Biochemist: The target is a bacterial DUF2461 domain-containing protein.

Target sequence: MALSQKTLEFLFQNRMEDSRDWFNEHRGEYREYVLEPLAQLVTDLTPGMLEIDPLFITEPKVDRCISRIHRDVRFSRDKSLYRENCWILFIRDKKLYNGLPAFYFEVNPANFIYGMGYYQASTASMQAIRKLIIAGTPAFKNAFEAYKTQDTFHIEGDRYKRSKYPDQPEELREWLDRKGLSFNASCADKKLLFSDSLSSFLLEGFRKLAPVYHFLFSAEDWKEG

Starting minibinder sequence: LSKIKINEKIVDEIVDELNERDLPLEEYLKIIQKRLGVESLEEIKKYFEELMKEYGITPEEADKHAQNYAIDFLYWLLKKKEEE

Predicted complex (target, then binder):
């Protein structure tokens, strides 16, 4: 029950048709080629993800770990009915989606993306992160070393126009001068995407980011305390 | 609102049912009414109108994107219940 070429074909065609009638006629394909493979992937990842954080939501269901196929037009300039991408998400609390770091895997007809970070970090979270970076806490030192010793994931997040930390080393400013923070990789290897090895591949990557995740969450704990 | 018996578990069950098909808004509201044990569809519609006013959405927009708004309505109801 792996992702397949039919997964990519359904996502593309459903977006192109953008029709409730078409979707309902092909509901069985959505279930078989999209939902069931994503649910199996969540299930396969769950033991490893719970080792990273035992409080993750791990239910392999839409609106829990699995994204909706319908576009959320309240917050999108694109007013289509359906999106062309789907993702899975490991987060402690879905109600805090914008306020907590999460691990994710997203597939679309062209590639897949996976990583860890904030969808939309709060100002308070970013301020806490920066203070702990400057303090050089053990959690940050572990995260910094983990990030520096791999080249799969790349740090992302909108930067300030002018550095707010000109007295800090450039390698710390790469973290400090961002409005948000995420660590992403993309891959176009369809053989890997469709393989039974996908979950092991993703988990290997997520484990590289585990020290970074723990640092980010230490800042959330510090912010609350 | 205090008479509606809603919690995270029943919301998850209803969401699973709503995700089975893409339906018009009124059909989703009937499912929600039945699962929450609310006596009349008009009562559910009244609460949904409150959501529409709060979110600034039109009836046409709500029906066009009915599944998303029906699911958002469940979470909106749960939040309102918790605020009591």

Structural biologist: All structures and binding effects here are computed rather than measured, and could be mistaken.

Biochemist: What happens to predicted affinity when E20Y, L23G and I71H enter the binder together?

Structural biologist: It rises. In helix 1, E20 offered only a backbone hydrogen bond with target R27, whereas tyrosine lies against target R27 and R31, whose long side chains suit an aromatic ring. In helix 5, H71 keeps isoleucine's packing against target R68 and adds a hydrogen bond to target D63. Loop residue 23 only grazes target R20, before and after. No substitution can take sole credit, and all three carry forward in the parent sequence.

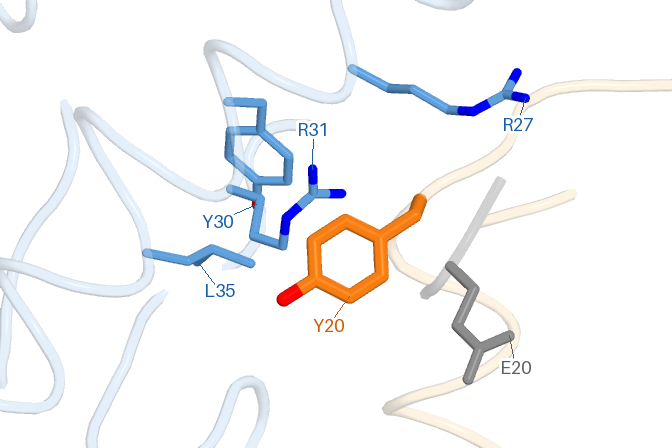
E20Y with target R27, Y30, R31 and L35, showing the old side chain in gray, the new in orange and target residues in blue. The close-ups each come from a single predicted structure, whose polar contacts are dashed; only those that persist from model to model count as bonds in the text.

Biochemist: Does modelled binding get worse or better with binder D63E?

Structural biologist: Worse, most likely. This helix 4 aspartate shares a backbone hydrogen bond with target R20, while glutamate makes no lasting contact. The charge is unchanged, so the extra length may disturb the local geometry.

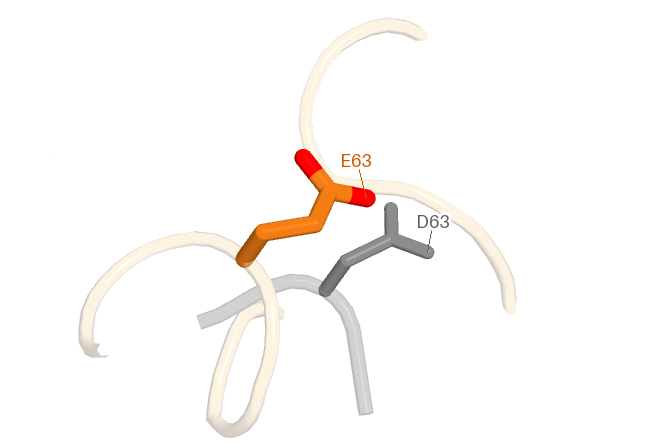
Binder D63E, with no target residue near enough to draw.

Biochemist: What's the predicted verdict on E8A?

Structural biologist: Unfavorable: weaker binding. In the parent sequence, E8 on helix 1 forms a salt bridge with target R64. Alanine has neither the charge nor the reach to replace it.

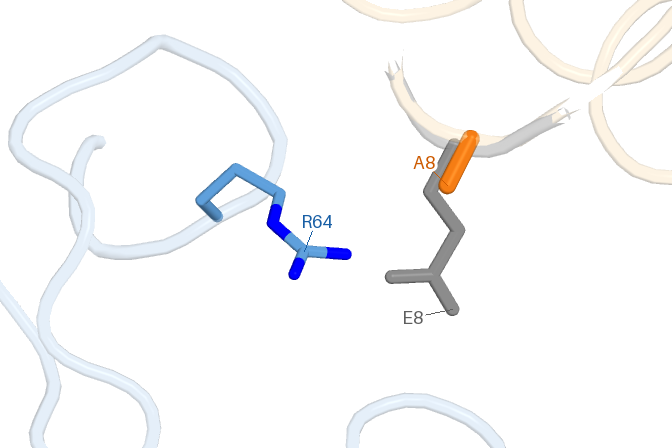
E8A with target R64.

Biochemist: Is H71R expected to be beneficial, detrimental or neutral?

Structural biologist: Strongly detrimental. Arginine trades histidine's hydrogen bond for a salt bridge with target D63, but brings positive charge close to target R68. Binder D12 and D16 also lose interactions with target K61. Repulsion and displacement probably outweigh the new bridge.

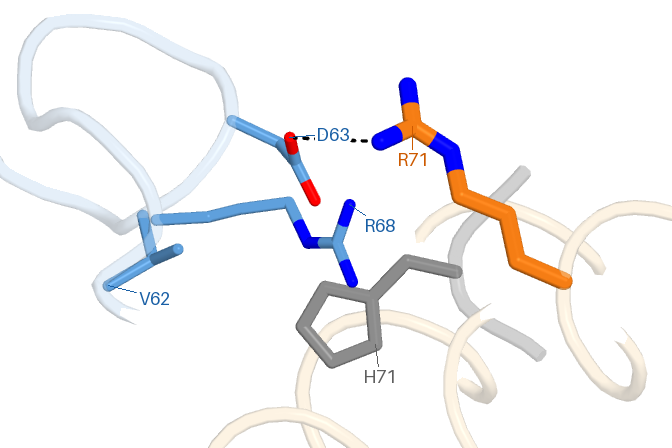
H71R with target V62, D63 and R68.

Biochemist: If the binder carried Y55H, I57E and E82R, would its predicted binding get stronger?

Structural biologist: No, it would weaken. In helix 3, histidine loses tyrosine's packing against target R74, which the new loop glutamate at 57 only brushes. In helix 5, reversing E82's charge removes a salt bridge with target K95. Their separate costs are unknown.

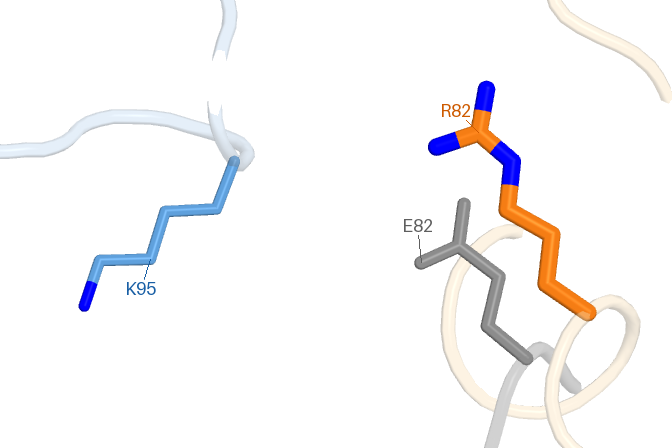
E82R with target K95.

Biochemist: With Q67E, would modelled binding suffer?

Structural biologist: Yes, severely. Q67 in helix 5 rests against target H70 and hydrogen-bonds to it, while the mutant cannot be placed reliably on the target. Glutamate has a similar shape, so the problem may be its charge or the loss of the amide's hydrogen-bond donor.

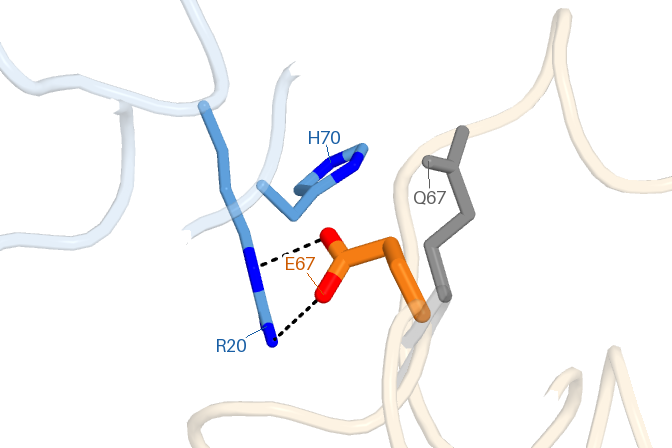
Q67E with target R20 and H70.

Biochemist: How does predicted affinity respond to N19M, D72S and E82K together?

Structural biologist: It falls sharply. In the parent sequence, helix 1's N19 sits against target V62, helix 5's D72 pairs with target R68 and R74, and E82 pairs with target K95. Removing both acids plausibly hurts, but the mutant's position is too uncertain to apportion blame.

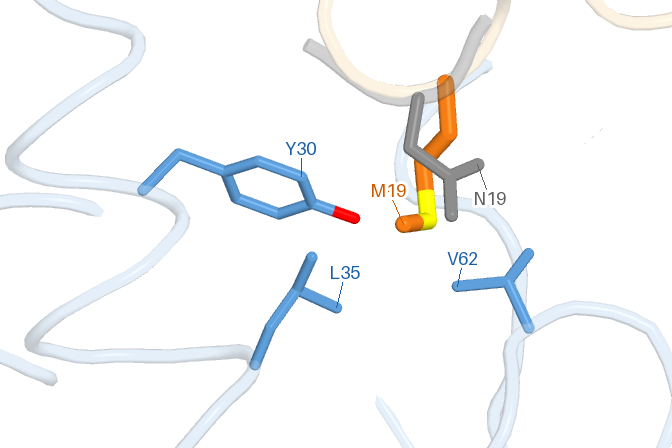
N19M with target Y30, L35 and V62.

Biochemist: Is Y69V predicted to bind worse or better?

Structural biologist: Worse. This helix 5 tyrosine leans on target R74, which the shorter valine apparently cannot reach. Binder D72 also ends up near the target's own D72, a potentially repulsive pairing.

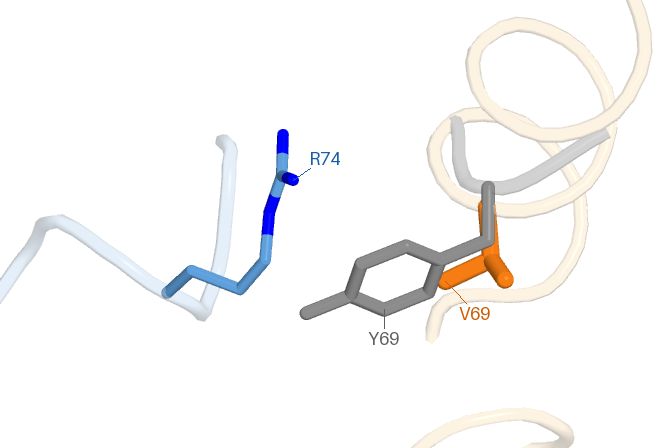
Y69V with target R74.

Biochemist: What's the computed verdict on E8Y, D63W and K64Q in the binder?

Structural biologist: Very unfavorable: much weaker binding. E8 normally pairs with target R64, while D63 and K64 in helix 4 make backbone hydrogen bonds with target R20. No dependable arrangement emerges for the mutant. Losing E8's charge fits the alanine result, but the other substitutions may also contribute.

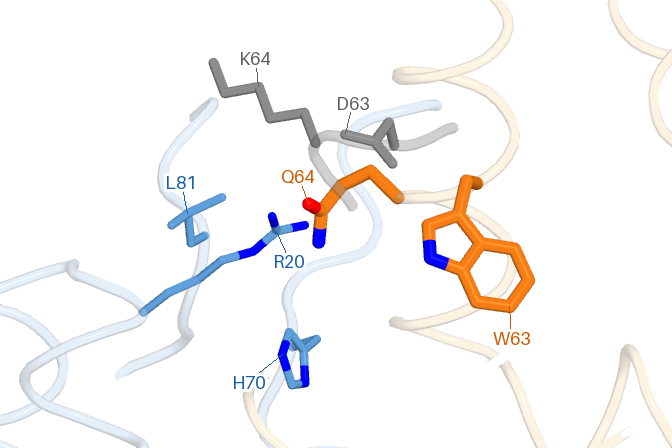
K64Q and D63W with target R20, H70 and L81, the mutant overlaid on the parent sequence's pose.

Biochemist: Choose a predicted label for Y20S: beneficial, detrimental or neutral.

Structural biologist: Highly detrimental. The ring that covered target R27 and R31 is gone, and the model no longer settles on a binding mode. This single substitution suggests that broad packing at position 20 matters, and a small hydroxyl side chain cannot supply it.

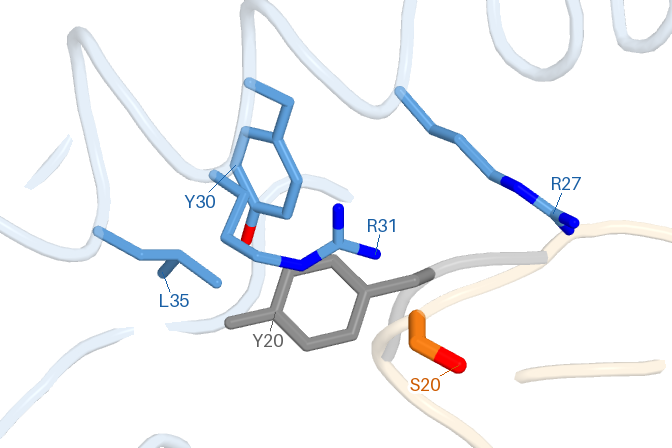
Y20S with target R27, Y30, R31 and L35.

Biochemist: Would D16Y strengthen modelled binding?

Structural biologist: No, it would weaken greatly. D16 in helix 1 makes a salt bridge with target K61, which neutral tyrosine cannot reproduce. The mutant's placement is uncertain, so the lost charge is only a likely explanation.

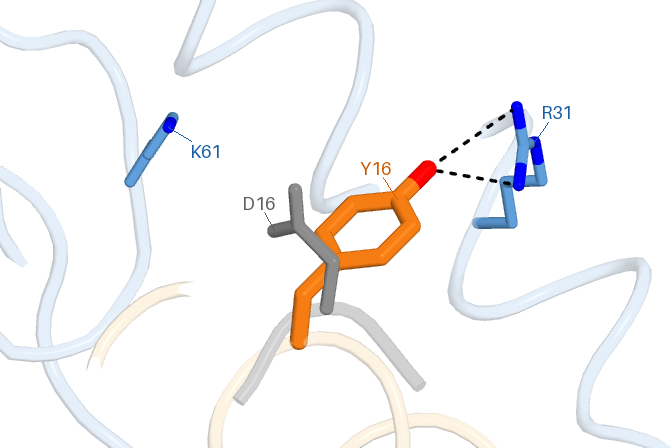
D16Y with target R31 and K61.

Biochemist: Would predicted binding suffer with D12E?

Structural biologist: Yes, badly. On helix 1, D12 nestles against target K61 and forms a salt bridge with target R64. Glutamate loses both and approaches target E59. One extra methylene seems to move the charge from an attractive spot to a repulsive one.

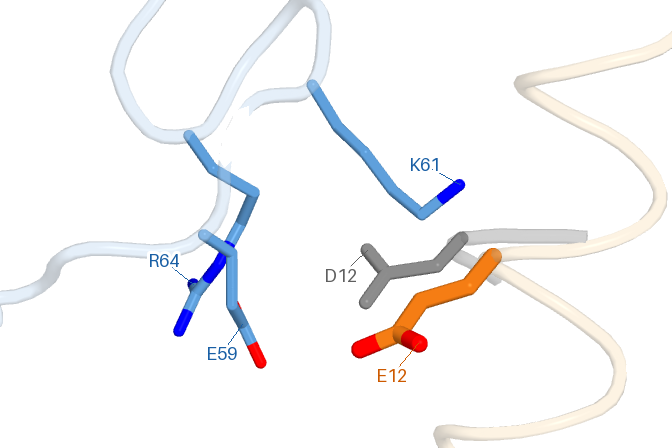
D12E with target E59, K61 and R64.

Biochemist: What does N19K do to expected affinity?

Structural biologist: It falls steeply. Asparagine fits against target V62, whereas lysine leaves no trustworthy model of the complex. A long, charged side chain may suit this nonpolar spot poorly. The mutant containing methionine also fared badly, though it had other substitutions.

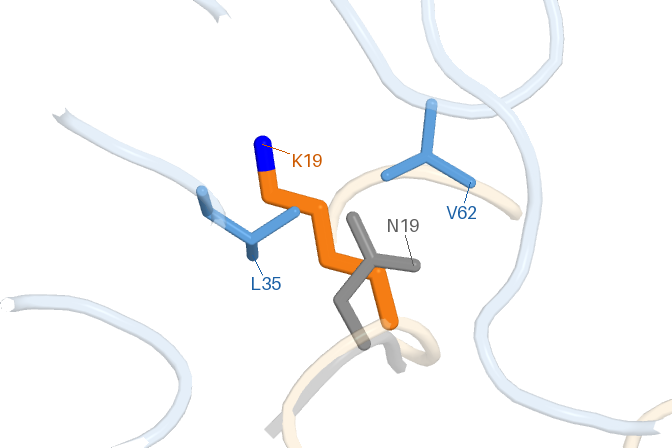
N19K with target L35 and V62.

Biochemist: Does predicted binding get worse or better with Y55L?

Structural biologist: Better, most likely. Leucine only skims target R74, where tyrosine packed against it, while binder N19 gains contact with target L35. The local contacts don't explain the improvement, but an aromatic ring is evidently unnecessary here. Y55L joins the parent sequence.

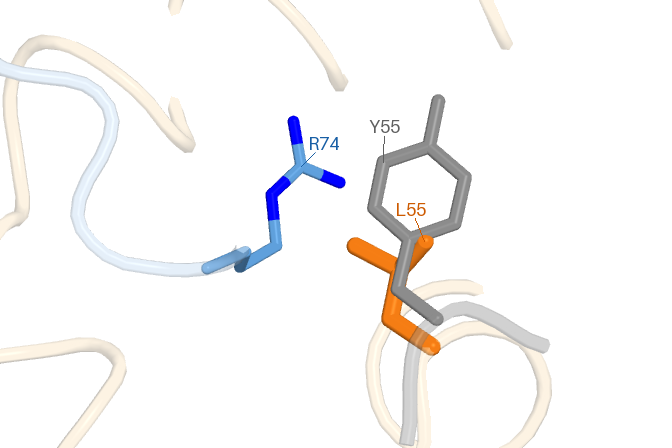
Y55L with target R74.

Biochemist: What's the modelled verdict on D16Q?

Structural biologist: Strongly unfavorable. Glutamine touches target K61 and hydrogen-bonds to the backbone of target V62, but the salt bridge is gone. Binder D12, N19 and Y20 also lose some packing. Together with D16Y, this suggests that position 16 needs its negative charge.

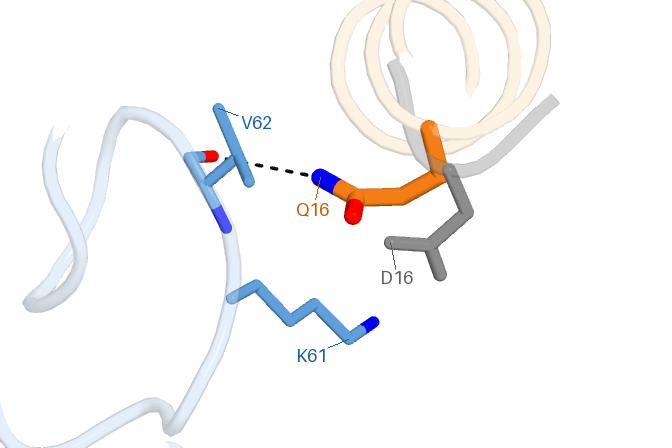
D16Q with target K61 and V62.

Biochemist: Is Y75W predicted to be beneficial, detrimental or neutral?

Structural biologist: Highly beneficial. In helix 5, tyrosine packs against target D63 and hydrogen-bonds to it. Tryptophan does both and extends onto target R64, and binder L55 now settles against target R74. Although a couple of hydrogen bonds disappear elsewhere, the larger ring probably helps by covering more surface while still offering a donor. Y75W is kept.

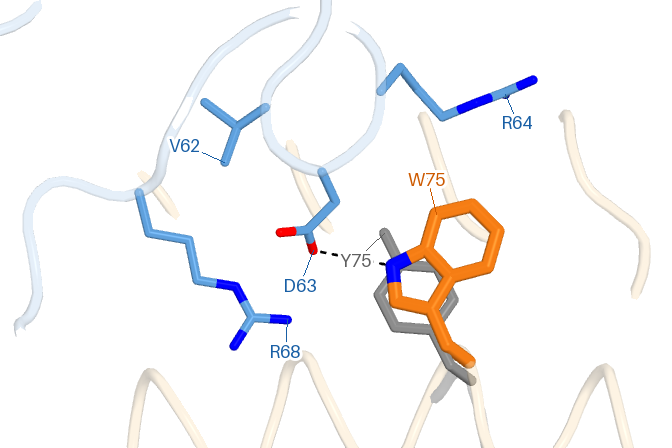
Y75W with target V62, D63, R64 and R68.

Biochemist: Which design comes out best overall?

Structural biologist: The one carrying E20Y, L23G, Y55L, I71H and Y75W. Its interface is confidently modelled, and it is predicted to bind far better than the starting design.

Its sequence is: LSKIKINEKIVDEIVDELNYRDGPLEEYLKIIQKRLGVESLEEIKKYFEELMKELGITPEEADKHAQNYAHDFLWWLLKKKEEE

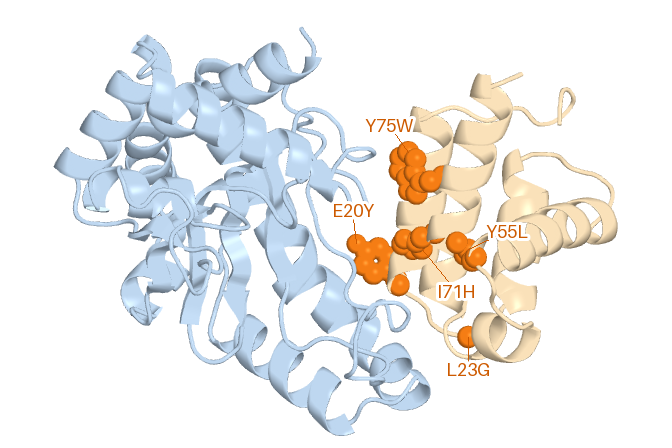
The whole final complex, with the target pale blue, the binder pale orange and side chains that differ from the start as orange spheres.

Biochemist: So what does this target want from a binder?

Structural biologist: The predictions favor precisely placed acids facing its basic residues: binder E8 and D12 at target R64, and D16 at K61. Binder D72 at target R68 and R74, and E82 at K95, fit that pattern, though neither was changed alone.

They also favor broad rings: binder Y20 against target Y30, R31 and L35, Y69 against R74, and W75 against D63 and R64. Leucine is preferred to tyrosine at binder 55. Neutral polar side chains suit the other spots, with binder N19 at target L35 and V62, Q67 at H70, and H71 at D63. Binder D22 ties together target R20, F23, N24, H70 and Y82, although its importance is untested.

The predictions argue against neutralizing binder 8 or 16, shrinking the rings at 20 or 69, and putting positive charge at 19 or 71. Even conservative changes need care: glutamate in place of binder D12, D63 or Q67 is expected to weaken binding.